Designing a minibinder against an SCP2 domain-containing protein

How does a small protein grip a surface that is partly oily and partly polar? The target here, an SCP2 domain-containing protein from Streptosporangiales, offers helices bearing methionine and valine beside strands and loops with lysines and exposed backbone. A binder must shield the nonpolar side chains from water without leaving polar groups buried and unpaired.

All structures and outcomes below are computed, and none has been measured.

Target sequence: MGETLPPDHDNAEQLRGMLHAVGTPDELRQLLEAPGVDDAVITQFVQTVGVDDVLDRVFTLMGTRFIPEKAGKDGGSVQWNIDTPEGVRTYHLLIAGGTAQGRRGAPDKAKVTLGMSLPNLLRLCAGRLNGVTGVMTGKIKISGDMMFGAKMQGWFDYS

Starting binder, 76 residues in four helices: QKKKEKEAEKALGELSEEHIEEIVESLKEEYPEYTKEELREAIKAFFIYRYANPDFYDDPFGFRYILREVRRARRQ

Computed backbone of the complex, before any changes:
């Protein structure tokens, strides 16, 4: 009878406040590289805050890091299938008209589809996992227009 | 098949040298036993293979196989 119950509302609200205070890839990187942080720790943090809340935040911030002049006239919808302990979550990023907008769900037509674990999504957004290398090493699954996927990596600010 | 390999090579030429170097540096962390030139050749071979084989599945052993073949070819 010595074990504690799962985190209560106060713990989740504190952790969510920490997540919302992260506004840059560098700040995310510092959290991910803290001593003792591995996939299990990251996953439990995300579950404590709320998987969907974390992912909504990630895809919102991703859109704010888009560099339109790097993409030029190129664009399309990017589907993201994220493995979480609560099941796969699907998001898409709509790149058009000089913006990148994250949205829940699959797009009507995906130019490229990316699959990865939730910890690896965070590493990718923090600039600690290279997207092309992730595909080559099996950390990221890709289908569709692979060259579009490789090029879009350069359209975002990781600083 | 050969038409798709040509398309892959042309598309790879659209990547900047800086972008390719970032990929090479990232791969060097995963495969420190390979030279940067071997990694650069393997990147090109991987992309050509994926364009020629659109049903390619995620097979991380496949990239290691490409690396081994690049090194073997250079010794000739």
């Amino acid at each position: 009878m010595g074990e504690t119950l799962p985190p209560d509302h106060d713990n989740a609200e504190q952790l969510r406040g920490m997540l919302h205070a992260v506004g840059t890839p560098d700040e995310l990187r510092q959290l991910l590289e803290a001593p003792g942080v591995d996939d299990a720790v990251i996953t439990q943090f995300v579950q404590t805050v709320g998987v969907d809340d974390v992912l909504d935040r990630v895809f919102t911030l991703m859109g704010t890091r888009f560099i339109p002049e790097k993409a030029g006239k190129d664009g399309g919808s990017v589907q993201w299938n994220i493995d979480t302990p609560e099941g796969v979550r699907t998001y898409h990023l709509l790149i058009a008209g000089g913006t990148a907008q994250g949205r829940r769900g699959a797009p009507d037509k995906a130019k490229v589809t990316l699959g990865m674990s939730l910890p690896n999504l965070l590493r990718l957004c923090a600039g600690r996992l290279n997207g092309v290398t992730g595909v080559m090493t099996g950390k990221i699954k890709i289908s569709g227009d692979m060259m579009f996927g490789a090029k879009m990596q350069g359209w975002f600010d990781y600083s | 098949q050969k038409k798709k390999e040509k398309e892959a090579e042309k598309a790879l030429g659209e990547l900047s040298e800086e972008h390719i170097e970032e990929i090479v540096e990232s791969l060097k962390e995963e495969y420190p036993e390979y030279t940067k030139e071997e990694l650069r050749e393997a990147i090109k071979a991987f992309f050509i293979y994926r364009y020629a084989n659109p049903d390619f599945y995620d097979d991380p052993f496949g990239f290691r196989y490409i690396l081994r073949e690049v090194r073997r070819a250079r010794r000739q």

At the start, the binder's F47 lies against the target's V132, M136, M146, M147 and A150. Around it, binder residues L27, I43, F46 and F63 also meet the target's M136. Each trial makes changes to the template, the best binder so far, and is judged against it.

Problem 1. Binder H19, in helix 2, only grazes the target's A150, K151 and Q153, while F46, in helix 3, rests on the target's V135 and M136. What do H19Y and F46Y do?

Solution. Predicted binding is much stronger, and this design becomes the template. Y19 rests on the target's A150 and hydrogen bonds to its backbone and to Q153. Y46 keeps the old contacts and adds the target's M146. Elsewhere, binder Y31 gains a hydrogen bond to the backbone of the target's M136. Tyrosine's longer reach and hydroxyl group plausibly help, but the trial cannot divide the credit between the changes.

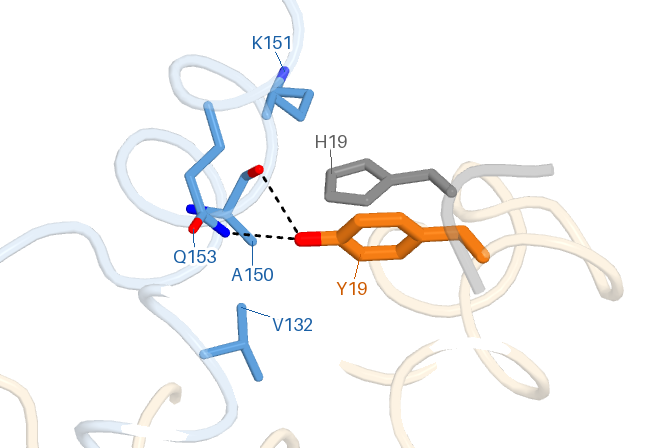
H19Y beside target V132, A150, K151 and Q153, with the old side chain gray, the new one orange and the target's residues blue. Only one of the repeated predictions is pictured each time, with dashes for its possible hydrogen bonds; the text counts only contacts that most of the models share.

Problem 2. Binder L12, in helix 1, brushes the target's M147. R50, in helix 3, lies along the target's M146 and hydrogen bonds to the backbone of I142. How does the design fare with L12N and R50M?

Solution. Predicted binding is much weaker, with no reliable placement on the target, so the template stays. Methionine cannot donate arginine's hydrogen bond, and asparagine is a polar neighbor for a methionine. Either could be responsible.

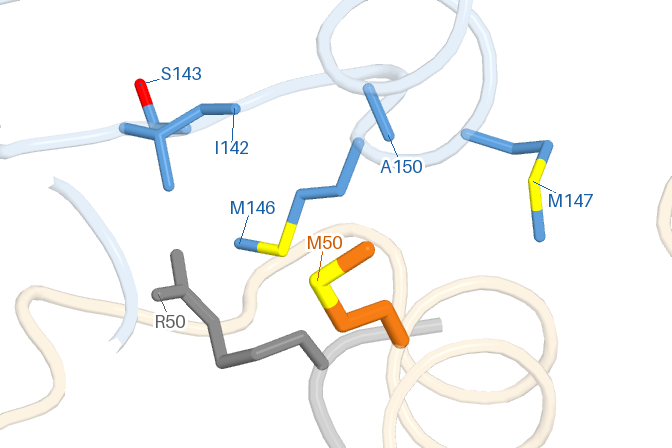
R50M with target I142, S143, M146, M147 and A150.

Problem 3. Binder A11 touches the target's M147, and I23 touches its V132. The binder's loop residue Y57 spreads over the target's T113, L114, G115, K141, I142 and S143, hydrogen bonding to N81 and the G115 backbone. What follows from A11L, I23T and Y57E?

Solution. These changes are dropped, as predicted binding is much weaker. L11 and T23 keep the same partners, but E57 touches only the target's S143, and binder P54 loses contact with the target's G144. The likeliest cause is that glutamate cannot cover the strands as a flat ring does, though the smaller, more polar T23 may contribute.

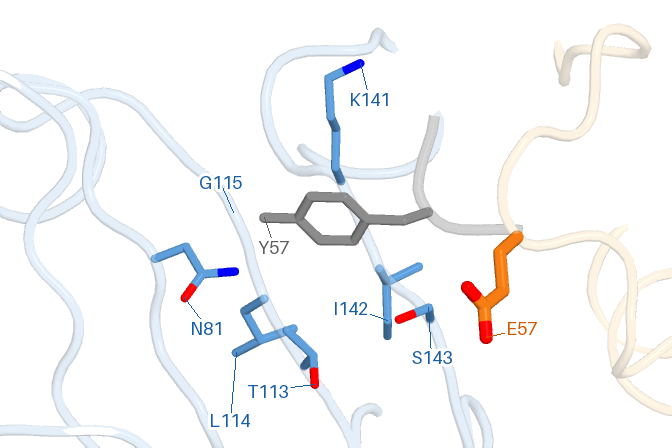
Y57E with target N81, T113, L114, G115, K141, I142 and S143.

Problem 4. In the same binder loop, P54 meets the target's G144 and forms a backbone hydrogen bond with it, D55 skims the target's S143, and Y57 covers the strands. What is the effect of P54V, D55E and Y57L?

Solution. The result is much weaker predicted binding, and the template is kept. None of the new residues holds a steady contact with the target. Leucine lacks both the ring and the hydroxyl of tyrosine, and removing proline may loosen the loop.

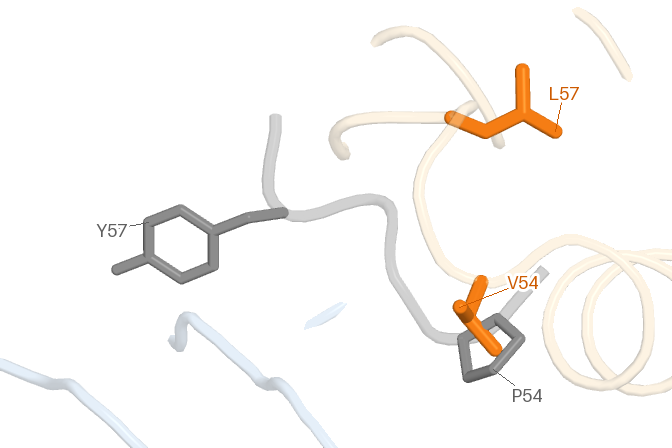
Y57L and P54V, with the old binder laid onto the new pose and no target residue near enough to draw.

Problem 5. Binder L12 brushes the target's M147, Y19 hydrogen bonds to the target's A150 and Q153, and Y57 lies across the strands. Where do L12K, Y19H and Y57W lead?

Solution. Predicted binding is much weaker, and no dependable complex emerges. The template stands. Position 19 reverts to the histidine that hardly reached the target, and tryptophan is bulkier than tyrosine, with no hydroxyl. Both are possible explanations, as is the new charge at position 12.

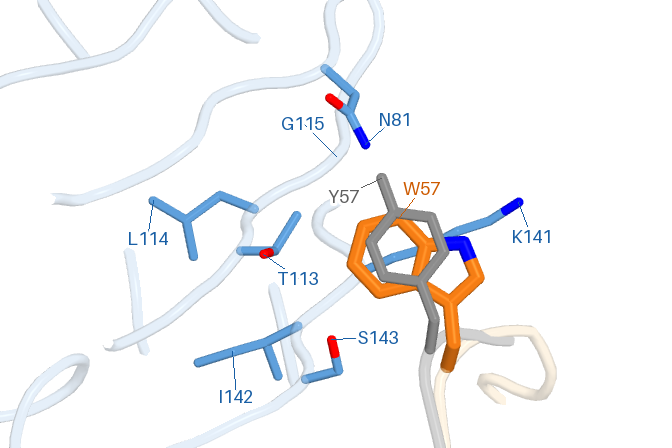
Y57W with target N81, T113, L114, G115, K141, I142 and S143.

Problem 6. With binder L12 at the edge of the target's M147, Y19 bonded to the target's A150 and Q153, and I43 of helix 3 against the target's M136, what do L12A, Y19R and I43F do?

Solution. They make predicted binding weaker and are not kept. A12 has no steady contact. R19 keeps the hydrogen bond to the target's A150 backbone but loses the packing there and the bond to Q153. F43 still meets the target's M136, while binder Y46 slips off the target's V135 and M146, perhaps crowded by the new ring.

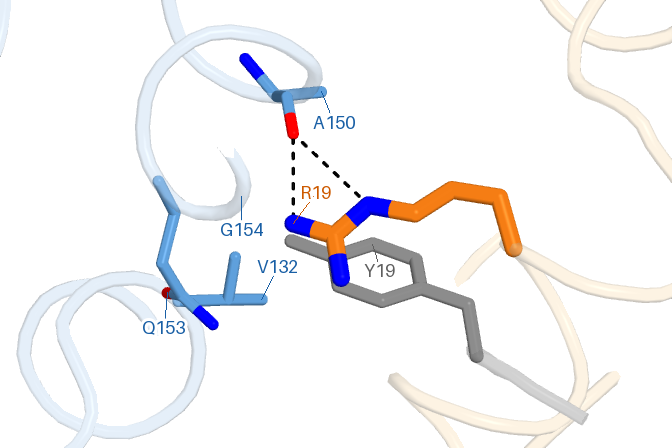
Y19R with target V132, A150, Q153 and G154.

Problem 7. Binder E30, in helix 2, touches the target's T137 and forms a salt bridge with its K139. F47, in helix 3, occupies the center of the nonpolar patch. What happens with E30Q and F47H?

Solution. Predicted binding becomes much weaker, the binder's position is uncertain, and the template remains. Glutamine gives up the charge pairing. Histidine brings polar nitrogens among the target's methionines and valine, where they would probably lose water without finding partners.

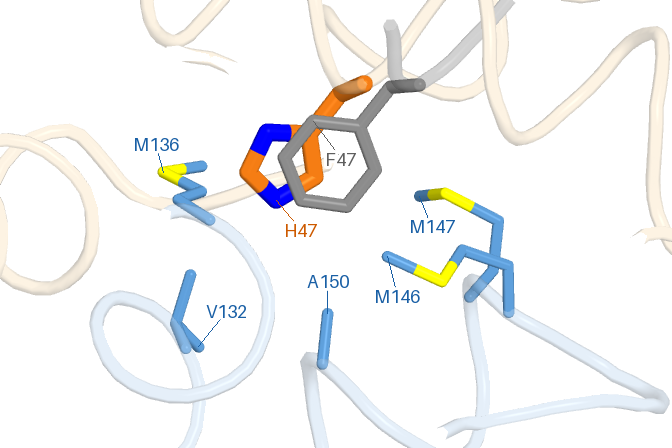
F47H with target V132, M136, M146, M147 and A150.

Problem 8. Binder L12 grazes the target's M147, and L15, in the loop after helix 1, rests on it. F56 lightly touches the target's I142 and S143. How do L12S, L15E and F56D compare?

Solution. No convincing complex forms, and with predicted binding much weaker, the changes are discarded. Each swaps a nonpolar side chain for a polar one, which may uncover the target's M147 or unsettle the binder's own fold.

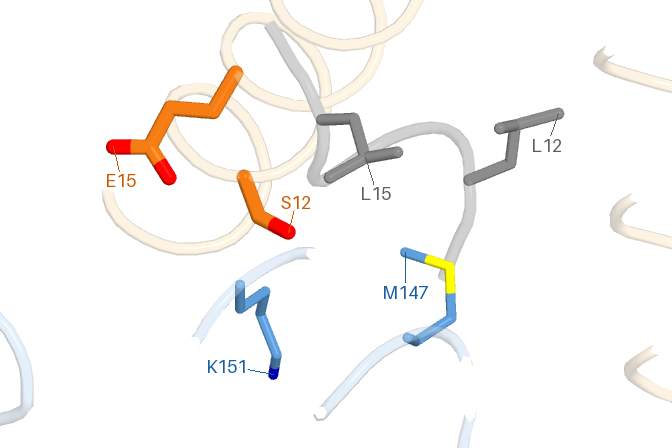
L15E and L12S beside target M147 and K151, with the variant laid onto the earlier design's pose.

Problem 9. Binder L15 rests on the target's M147, and F63, in helix 4, on the target's M136. What comes of L15Y and F63H?

Solution. Predicted binding is much weaker, without a trustworthy placement, so the template is unchanged. Both changes put a polar group next to a methionine, which may be costly to bury. Their separate effects are unknown.

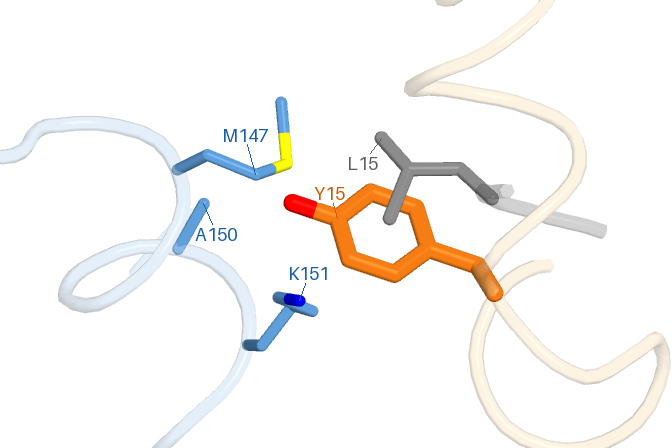
L15Y with target M147, A150 and K151.

Problem 10. Binder A11, in helix 1, touches the target's M147. P60 and Y65, in helix 4, have no steady target contact. What do A11L, P60A and Y65E bring?

Solution. Predicted binding is stronger, and this is the new template. L11 stays on the target's M147, A60 reaches the target's T137, and E65 remains out of contact. Binder Y51 and D59 gain the target's M147 and V135, respectively, while binder L15 and Y31 lose contacts. Leucine may cover the methionine better, and alanine may suit the helix. A11L also appeared in trial 3, so it evidently cannot offset the other changes made there.

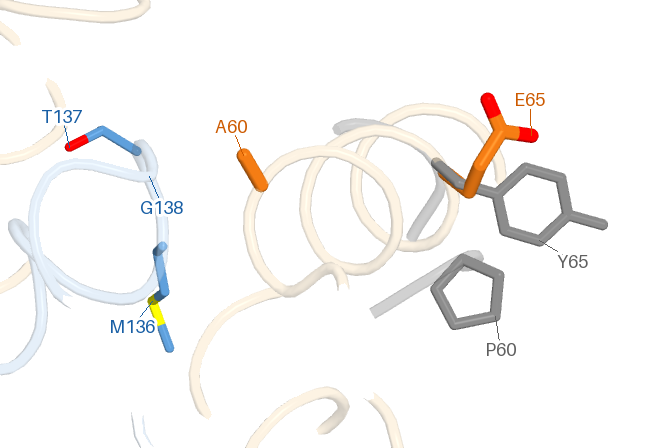
P60A and Y65E near target M136, T137 and G138, with the old binder laid onto the new pose.

Problem 11. Binder L15 now only skims the target's M147 and K151. In helix 3, I43 meets the target's M136 and Y51 its M147. What is the result of L15F, I43M and Y51H?

Solution. Predicted binding is stronger, so all three changes enter the template. F15 lies against the target's M147, A150 and K151, while M43 and H51 keep the same partners. Binder Y31 regains its hold on the target's M136 and T137. A larger, wholly nonpolar side chain at 15 is an attractive explanation, and unlike the tyrosine of trial 9 it has no hydroxyl to bury, but L15F is not tested alone.

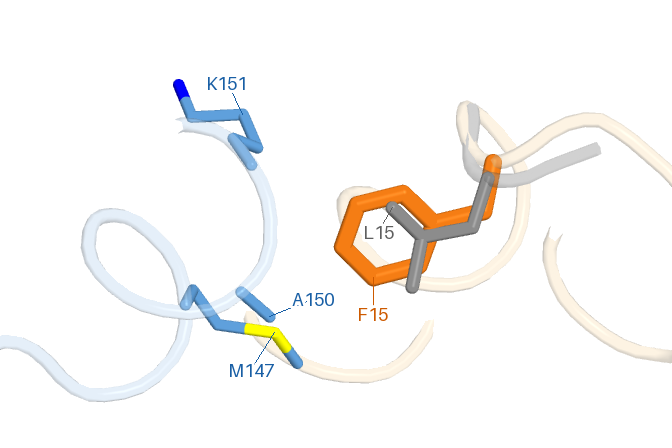
L15F with target M147, A150 and K151.

Problem 12. Binder E30 pairs with the target's K139 and touches its T137, and F47 sits amid the target's V132, M136, M146, M147 and A150. How do E30F and F47W fare?

Solution. The template stays, because predicted binding is weaker. F30 touches the same residues but cannot form a salt bridge. W47 loses the target's M136, and binder L12, F15 and Y19 each give up a contact, suggesting that the larger ring nudges its neighbors away. Together with trial 7, this hints that phenylalanine has the size and polarity to suit this spot, though position 30 changes both times.

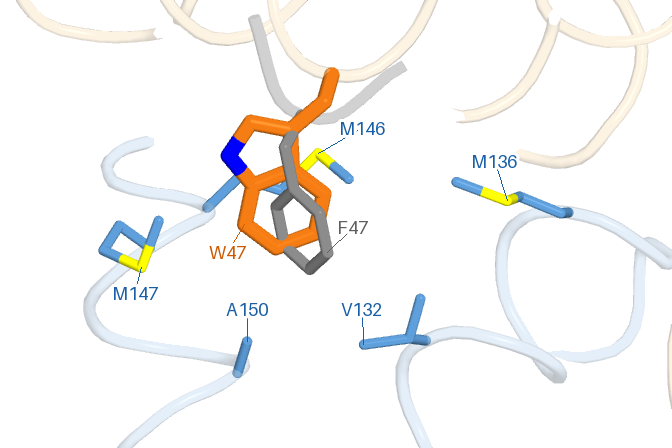
F47W with target V132, M136, M146, M147 and A150.

Problem 13. Binder E25, in helix 2, has no steady target contact, while D58, in a loop, touches the target's K141. What do E25D and D58P do?

Solution. Predicted binding is weaker, and neither change is kept. D25 stays out of contact, and P58 merely brushes the target's I142. Binder P54 leaves the target's G144, and Y57 loses its hydrogen bond to the target's N81. Proline removes a negative charge near a lysine and may reshape the loop, while aspartate is generally less at home in a helix than glutamate.

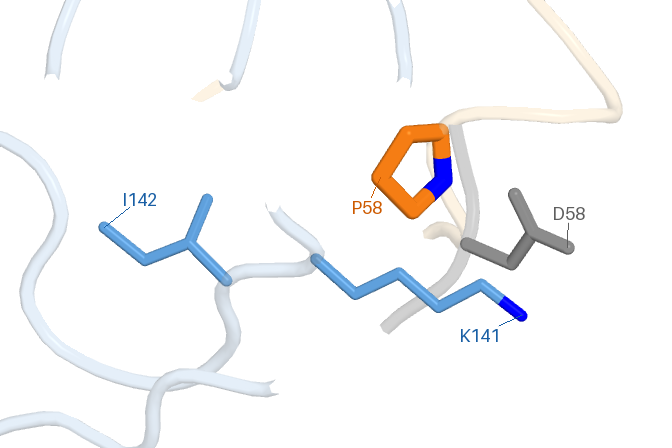
D58P with target K141 and I142.

Problem 14. Binder E21, A52 and R75, in helices 2, 3 and 4, make no steady contact with the target. What follows from E21Q, A52V and R75G?

Solution. Predicted binding is about the same, and the template is retained. The new residues also stay clear of the target. Binder Y19 and D59 gain some packing, while P54 and Y57 lose the contacts they lost in trial 13, so those losses alone may not explain that result.

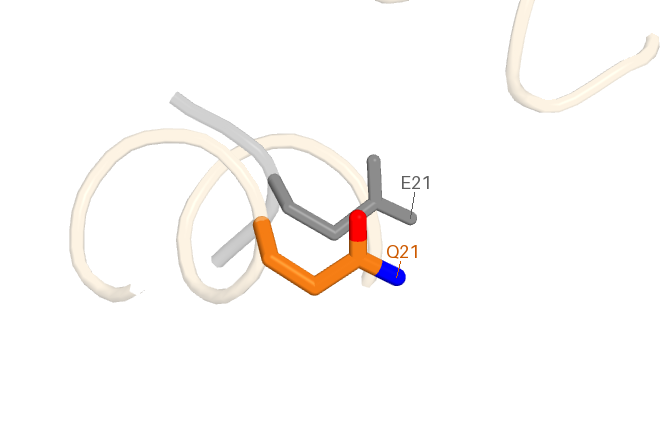
E21Q, with no target residue near enough to draw.

Problem 15. Binder L12 now rests on the target's M147, and E33, in a loop, has no steady target contact. What is the effect of L12I and E33G?

Solution. There is little change in predicted binding, so the template stands. I12 only grazes the target's M147, and G33 stays out of contact. This edge position seems to tolerate a similar nonpolar side chain.

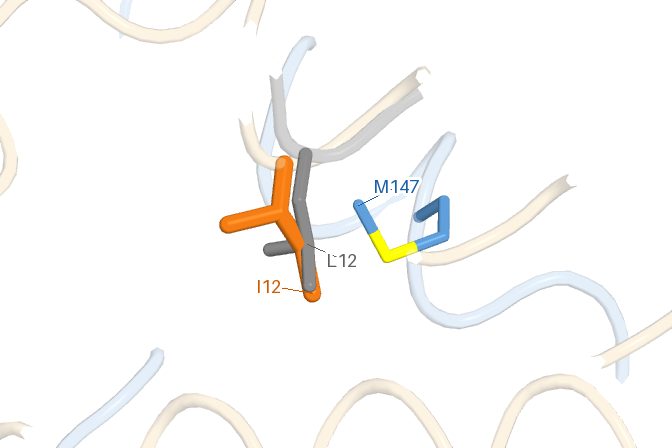
L12I with target M147.

Problem 16. Binder S26, in helix 2, touches the target's N130 and hydrogen bonds to its T133. R50 lies along the target's M146 and bonds to the I142 backbone. What happens with S26T and R50Q?

Solution. Predicted binding is weaker, and the changes are set aside. T26 touches the target's T133 without the hydrogen bond. Q50 stays on the target's M146 but bonds to the backbone of G144 instead, and binder L12, F15 and Y19 each lose a contact. Glutamine may be too short to stand in for arginine, or threonine's extra methyl may shift helix 2.

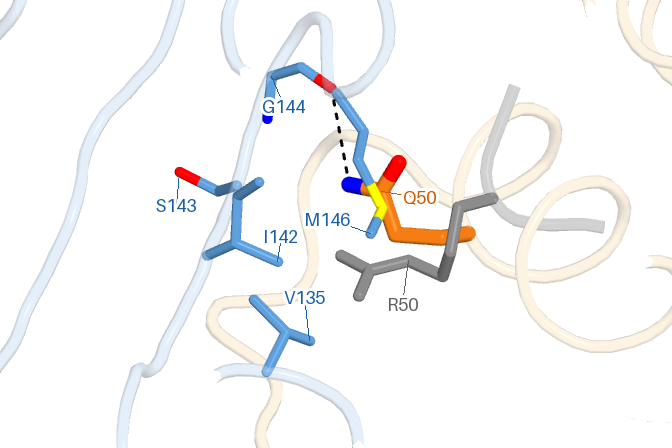
R50Q with target V135, I142, S143, G144 and M146.

The best design overall is the one from trial 11, carrying A11L, L15F, H19Y, I43M, F46Y, Y51H, P60A and Y65E. Its predicted binding is much stronger than that of the starting binder, and its interface is modelled with confidence.

Final sequence: QKKKEKEAEKLLGEFSEEYIEEIVESLKEEYPEYTKEELREAMKAYFIYRHANPDFYDDAFGFREILREVRRARRQ

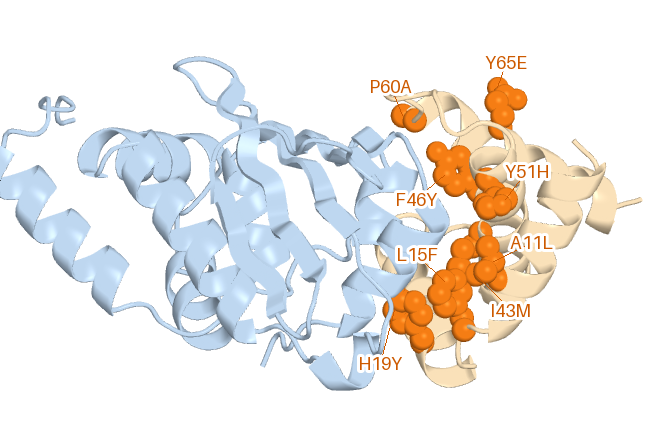
The final complex, with the target pale blue, the binder pale orange and the side chains that differ from the start as orange spheres.

What does this target want? Since every trial combines changes, the lessons for single positions are inferences. The predictions favor close nonpolar cover over the target's methionines. Binder F47 sits at the center, with I23 on the target's V132, L27, M43, Y46 and F63 around its M136, and L11, L12 and F15 on its M147.

Around that core, they favor side chains that reach polar partners. Binder Y19 bonds to the target's A150 backbone and Q153, R50 to the I142 backbone, and S26 to T133. Binder E30 pairs with the target's K139. In the loop, Y57 supplies a ring and hydrogen bonds to the target's strands, with D58 beside the target's K141.

The predictions argue against replacing Y57, putting histidine or tryptophan at 47, shortening R50, removing the charge at 30 or placing proline at 58. They also disfavor polar side chains at 12, 15 and 63. The changes tried at 21, 33, 52 and 75, away from the interface, make little predicted difference.